# A helical minibinder against RecX

The starting design is a three-helix minibinder of 69 residues, set against the regulatory protein RecX from Actinomycetes. Every structure and outcome here comes from computation, and no affinity has been measured.

Target sequence: MRQLTGAPKSRKQLQEALTRKGCPPEVAREVLDRFEEVGLVDDEAYAQAFIRSKQAGRGLARRAISHELRAKGVDDELAQSLLDEVDPEDERARAHELVAKKLRSMHGLDRAVQTRRLAGMLARKGYGHDVARVVITEALDAEPEHQRD

Starting binder: MTLREAFQALIEEMRANGQIKSPGIPRLLWRVLLRDRGERPPKSPSERREYRRDLRELRRYLRRRRRRR

The two are predicted to dock like this:
Amino acid sequence: MRQLTGAPKSRKQLQEALTRKGCPPEVAREVLDRFEEVGLVDDEAYAQAFIRSKQAGRGLARRAISHELRAKGVDDELAQSLLDEVDPEDERARAHELVAKKLRSMHGLDRAVQTRRLAGMLARKGYGHDVARVVITEALDAEPEHQRD
Amino acid sequence: MTLREAFQALIEEMRANGQIKSPGIPRLLWRVLLRDRGERPPKSPSERREYRRDLRELRRYLRRRRRRR
Repeated sequence: MRQLTGAPKSRKQLQEALTRKGCPPEVAREVLDRFEEVGLVDDEAYAQAFIRSKQAGRGLARRAISHELRAKGVDDELAQSLLDEVDPEDERARAHELVAKKLRSMHGLDRAVQTRRLAGMLARKGYGHDVARVVITEALDAEPEHQRD
Repeated sequence: MTLREAFQALIEEMRANGQIKSPGIPRLLWRVLLRDRGERPPKSPSERREYRRDLRELRRYLRRRRRRR
């Protein structure tokens, strides 16, 4: 087990660590409540940082981030309220950046191949099919190699 | 597992995670968290003043760390 320092944990993850050490649930709750009161444990701050990190580092859309936050034990209502603050236009702009970056390695490929690979990439990052189609079409229509029609 | 033992285990876990980095913070947490709700509640006016001072110091430390992220 080689978990390095610097990996902040959610309240659920810390509770699981205490459980693995044999801590009764009521004692774990009391300790975590005390740490939460002073601000050492803060799932809202955890989730906000997590959202920023996944958007900036991996370009994930809200759906993928929501799935990962749930796995970390963040309350569904809290996660949803934070993700509802994400501007859909900012999310669409990130999709365009991902597509533009990926396209640099695809020049000369058939448009159908480009479309299929870009759609797969965006789907893996949590973008909906309709948004992905629009972003891909706009990006490919703007490419010089496709503007001869 | 007692409250004291769970408190120590959580500090160890959070130090391993990097959530507690200063050597002095576990002692301050011990004084604040145990004196407030644990084995040695403050019983005199001077102990209550000391507790409130320690709590303010801890909260100030935690706010500074959050801003540096």

The binder's first helix lays L10, I11 and M14 into a hydrophobic patch formed by target L14, L18, V31, L32, F35 and L40, with F7 also against target F35. Binder N17 and Q19 meet the target loop from G6 to K9. From the second and third helices, L29, L33, L58 and L62 cover the stretch from target R34 to L40. Binder R37 and R66 form salt bridges with target E37 and D42.

Each mutant is made from the best design so far, called the template, and compared with it. Mutations always refer to binder positions.

1. Carrying E13H and L33P, the binder is predicted to bind worse than the template. In helix 1, histidine keeps the glutamate's contact with target A17. In helix 2, L33 lies against target R34, F35 and V38 and hydrogen-bonds to R34 through its backbone, whereas proline makes no lasting contact. Proline also tends to distort helices and is the likelier cause, though the two mutations are not separated.

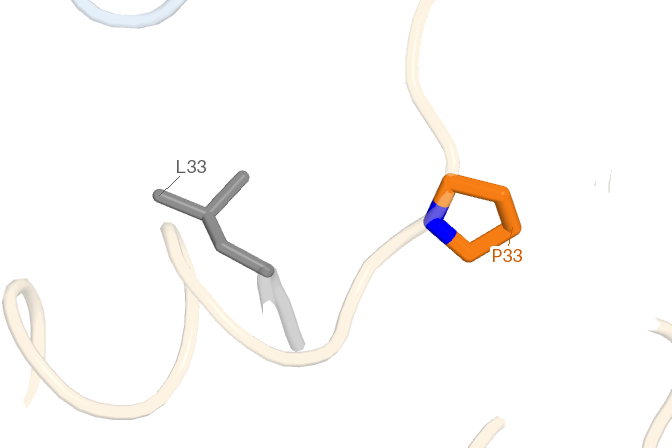
L33P, with the old binder laid onto the new pose and no target residue near enough to draw; close-ups show the old side chain gray, the new one orange and target residues blue. Only one of the repeated predictions is pictured each time, with dashes for its possible hydrogen bonds; the discussion ignores those that don't recur across predictions.

2. The mutation Q19I is predicted to match the template. In the loop after helix 1, glutamine rests on target P8 and hydrogen-bonds to the backbone of target K9. Isoleucine only grazes target A7, K9 and L40, so the glutamine's contacts seem dispensable. The starting design remains the template.

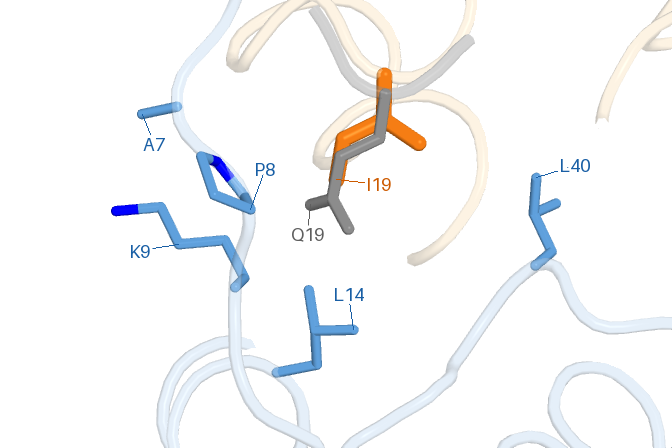
Q19I beside target A7, P8, K9, L14 and L40.

3. With L62A in place, the binder appears in the model to outbind the template. In helix 3, leucine touches target V38 and L40, while alanine sits against G39 and L40. Binder R59 now reaches target V38, D36 meets target R34, and R37 pairs with target E30, although some hydrophobic contacts elsewhere lapse. A small side chain may let the helix settle more comfortably against this target loop. The mutant becomes the template.

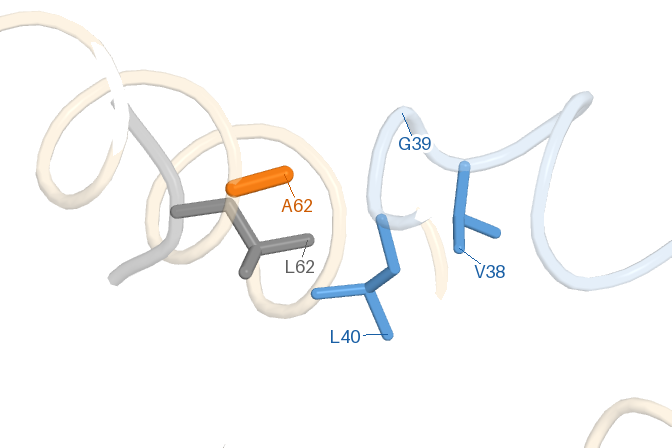
L62A beside target V38, G39 and L40.

4. After L29K, the binder is expected to lose affinity relative to the template. This helix 2 leucine leans on target F35 in the template, but lysine finds no stable partner. Binder L33 and D36 also let go of target R34. A charged side chain probably suits the edge of the hydrophobic patch poorly.

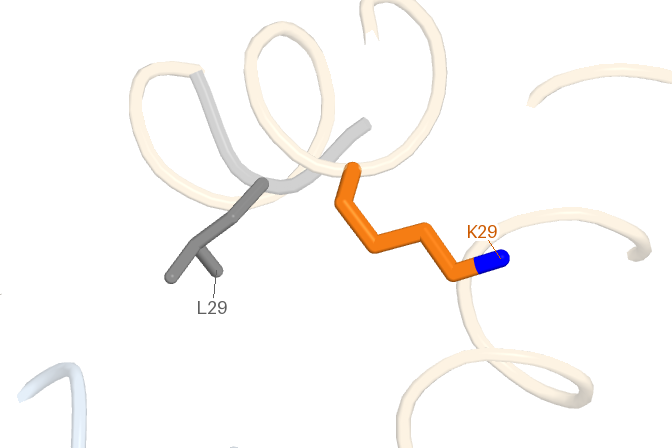
L29K, with the old binder laid onto the new pose and no target residue close enough to show.

5. Y61H: a worse binder, by prediction. The helix 3 tyrosine covers target L40, which the smaller, more polar histidine hardly reaches. The salt bridge from binder R37 to target E30 also disappears. The larger ring plausibly does a better job of shielding the target's leucine from water.

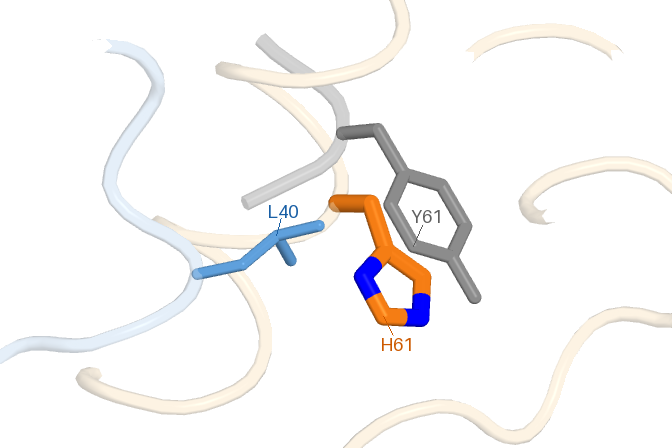
Y61H beside target L40.

6. Q19I, now on the template containing A62, has no appreciable effect on predicted binding. Glutamine's contact with target P8 gives way to an isoleucine contact with target K9. The same neutral result on two templates suggests that this loop position is permissive. Q19 stays.

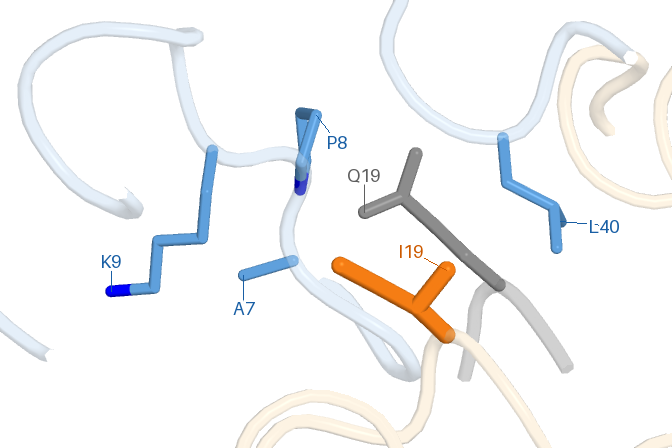
Q19I with target A7, P8, K9 and L40.

7. Carrying I11V and L58F, the binder is modelled as binding worse than the template. The shorter valine in helix 1 still touches target F35. In helix 3, phenylalanine keeps the leucine's contact with target V38 and adds L40, while binder R59 leaves target V38 and R66 leaves target A45. The ring may crowd the interface, or valine may fill its space less well; the pair cannot distinguish these.

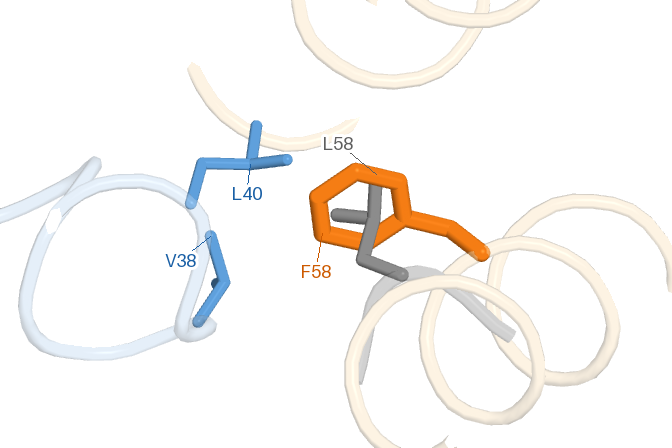
L58F beside target V38 and L40.

8. Set against the template, R37P matches it in predicted binding. The helix 2 arginine forms a salt bridge with target E30, and proline has no persistent contact at all. Meanwhile binder L3 picks up target V31, L29 picks up target L40, and the L33 backbone bonds to target R34. Either these compensate or the bridge contributes little here. R37 is retained.

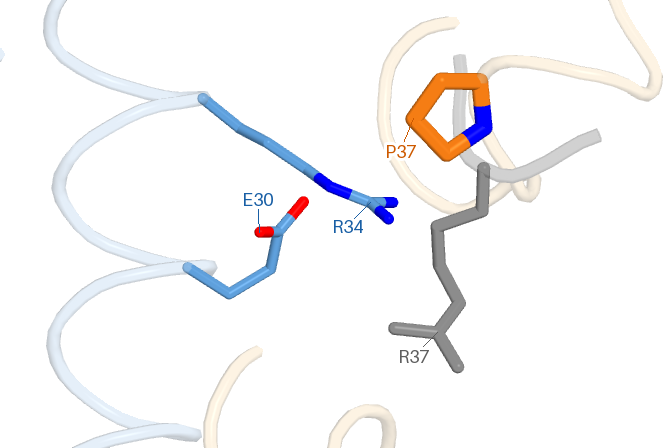
R37P near target E30 and R34.

9. With N17A and A62L in place, the binder appears to underperform the template in the prediction. At the end of helix 1, alanine keeps the asparagine's contact with target K9 but loses A7. The restored leucine touches target G39 and L40, as A62 does, but binder R59 loses target V38 and D36 loses target R34. Both contacts arrived with L62A, so the reversal is the likelier cause, though N17A is not isolated.

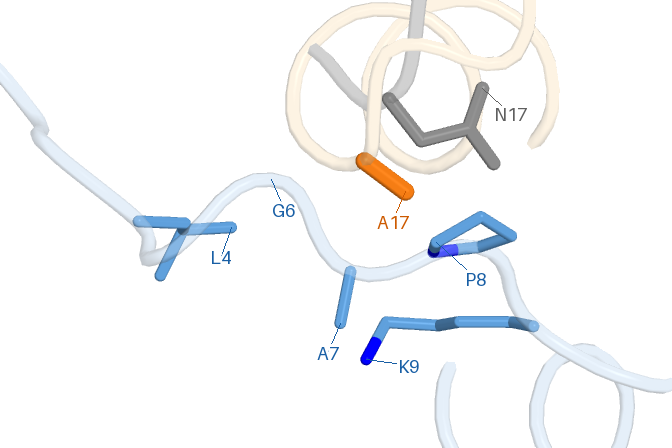
N17A beside target L4, G6, A7, P8 and K9.

10. After M14L and D36A, the binder is expected to show about the same affinity as the template. Methionine in helix 1 spans target F35, L40 and V41, whereas leucine touches only F35. In helix 2, alanine stays against target R34, giving up both the aspartate's salt bridge to it and an unfavorable approach to target E37. Those electrostatic changes may offset each other. Neither mutation is kept.

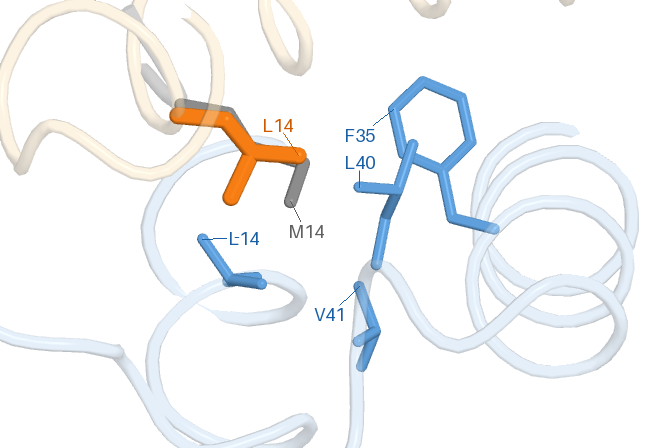
M14L among target L14, F35, L40 and V41.

11. Q19H with L33M: essentially no change in predicted binding. Histidine only brushes target P8, where glutamine sits more firmly, again suggesting a tolerant loop position. Methionine preserves the leucine's contact with target R34 and extends to V31, as a flexible hydrophobic replacement might. The template is unchanged.

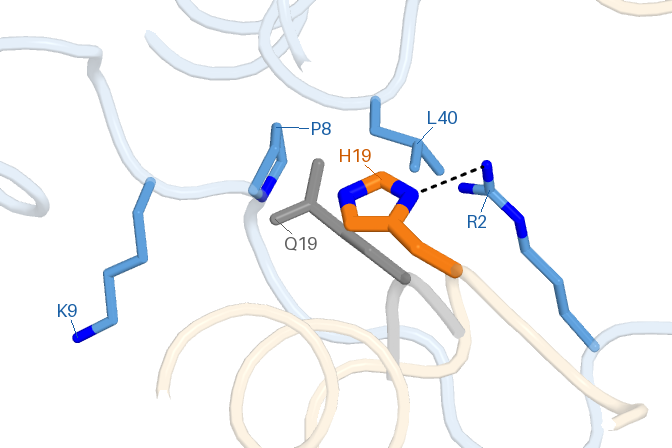
Q19H near target R2, P8, K9 and L40.

12. L10N together with I25L greatly weakens predicted binding. The mutant cannot be placed on the target with any confidence, so its contacts are unknown. In the template, L10 nests among target L14, V31, L32 and F35, while I25 in helix 2 scarcely reaches target L40. Putting a polar amide in the hydrophobic center is probably far more damaging than exchanging two similar side chains at the margin, but neither is tested alone.

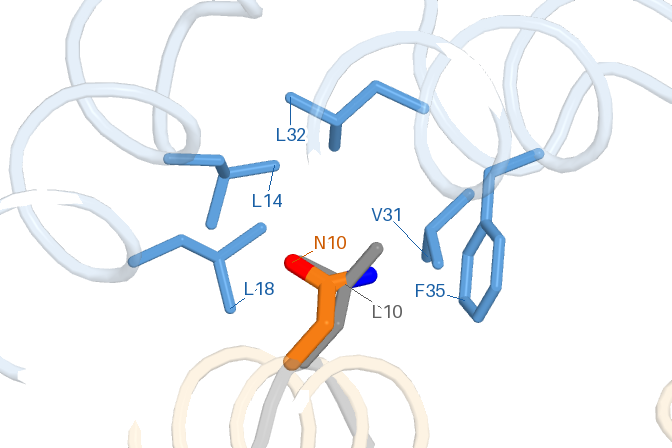
L10N with target L14, L18, V31, L32 and F35.

13. Carrying F7D and N17A, the binder is predicted to bind better than the template. In helix 1, phenylalanine lies against target F35, while aspartate only skims V31 and F35. A17 keeps target K9 and gives up A7. Binder L3 gains target V27, M14 gains target L14, and L29 gains target L40. Removing the ring may let these neighbors seat better, and alanine may steady the helix, but neither mutation can claim the gain alone. Both enter the template.

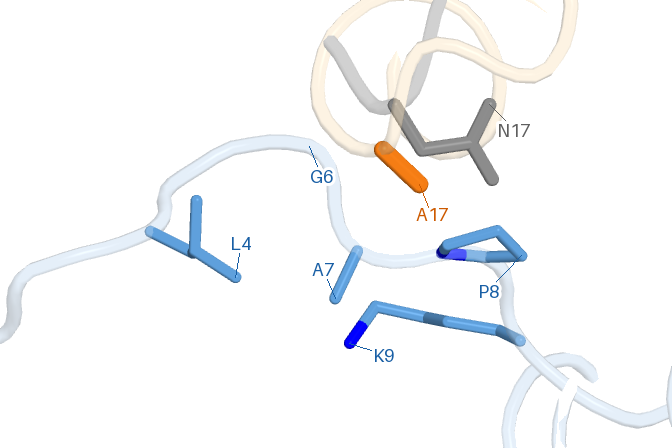
N17A alongside target L4, G6, A7, P8 and K9.

14. The mutation L3E underperforms the template in predicted binding. Near the start of helix 1, leucine rests against target V27 and E30. Glutamate abandons that packing and brings its negative charge close to target E30, a likely source of repulsion. Binder R37 also loses its bridge to target E30, and Y51 its hydrogen bond to target R34.

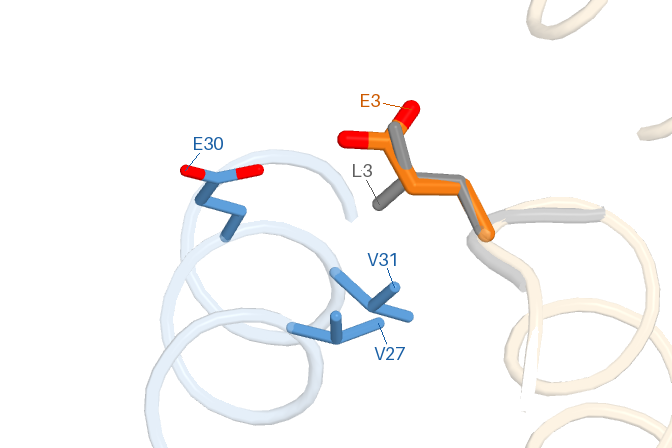
L3E beside target V27, E30 and V31.

15. With L33K and R69Y in place, the modelled binder appears to fall short of the template. Lysine keeps the leucine's contact with target F35 but puts a positive charge near target R34. At the C-terminus, arginine's glancing contact with target R52 becomes a tyrosine contact with target P8. Binder R66 gains a bridge to target E44, while the R37 bridge and Y51 hydrogen bond vanish. Repulsion at position 33 is plausible, though R69Y may contribute.

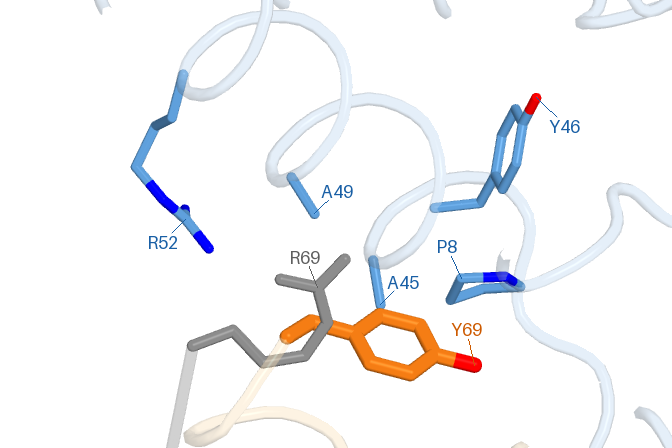
R69Y near target P8, A45, Y46, A49 and R52.

16. After A17G, the binder is expected to show a loss in affinity relative to the template. Alanine's methyl group touches target K9, and glycine trades this for a backbone-to-backbone hydrogen bond with target A7. The new bond apparently does not repay the lost packing and the flexibility that glycine adds to the end of helix 1.

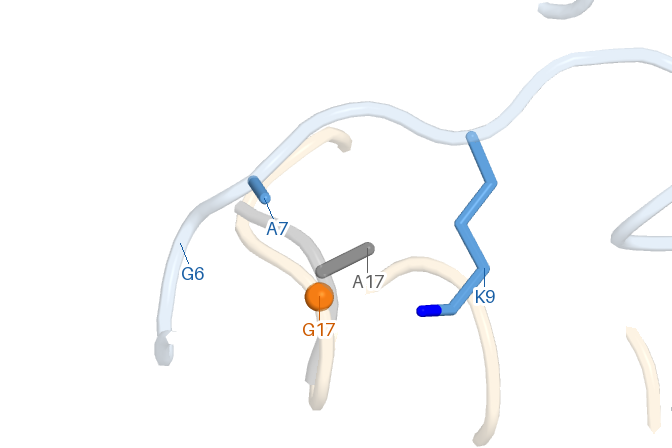
A17G beside target G6, A7 and K9.

17. R37S: a worse binder in the prediction. The arginine's bridge to target E30 goes, and serine makes only faint contact with target R34. That target arginine switches its salt bridge from binder D36 to D7, and binder L3 loses target V27. Since R37P gives up the E30 bridge without penalty on an earlier template, the contacts do not fully explain this result. R37 stays.

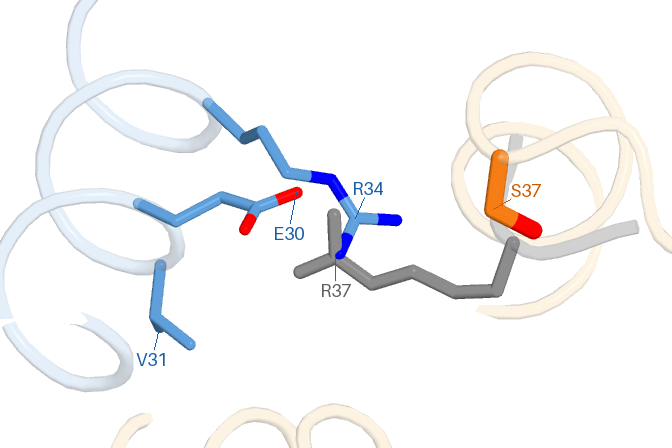
R37S near target E30, V31 and R34.

The best design is mutant 13, which differs from the start by F7D, N17A and L62A. It is predicted to bind far better than the starting design, with a confidently modelled interface.

Final binder: MTLREADQALIEEMRAAGQIKSPGIPRLLWRVLLRDRGERPPKSPSERREYRRDLRELRRYARRRRRRR

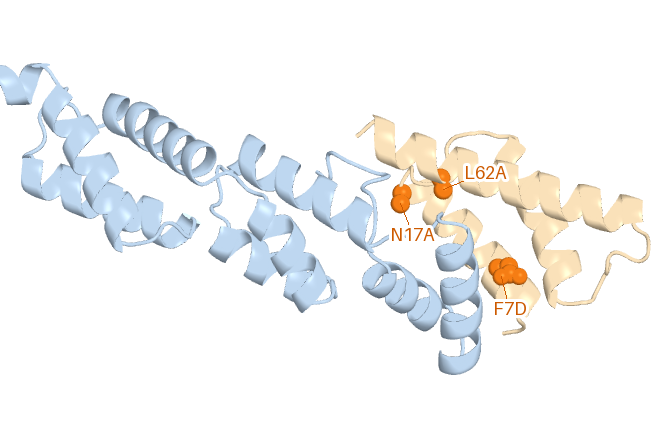
The whole final complex, with the target pale blue, the binder pale orange and the side chains that differ from the start as orange spheres.

The predictions favor a binder that covers the target's hydrophobic patch with nonpolar side chains of suitable size. Binder L10 appears central, among target L14, V31, L32 and F35, and is supported by I11 and M14. Around it, the preferred residues are leucine at 3 against target V27, leucine at 29 against target F35 and L40, leucine or methionine at 33, and tyrosine at 61 over target L40.

More bulk is not always favored. Alanine beats leucine at 62, beside target G39, and beats glycine at 17, beside target K9. Aspartate at 7 is favored in combination with A17. Position 19 accepts varied side chains, and the salt bridges from D36 and R37 can be lost in some settings, although arginine is preferred to serine at 37.

The predictions argue against a charge at 29, an acid at 3 facing target E30, and histidine at 61. On the weaker evidence of paired mutations, they also argue against a polar residue at 10, proline or lysine at 33, and V11 combined with F58.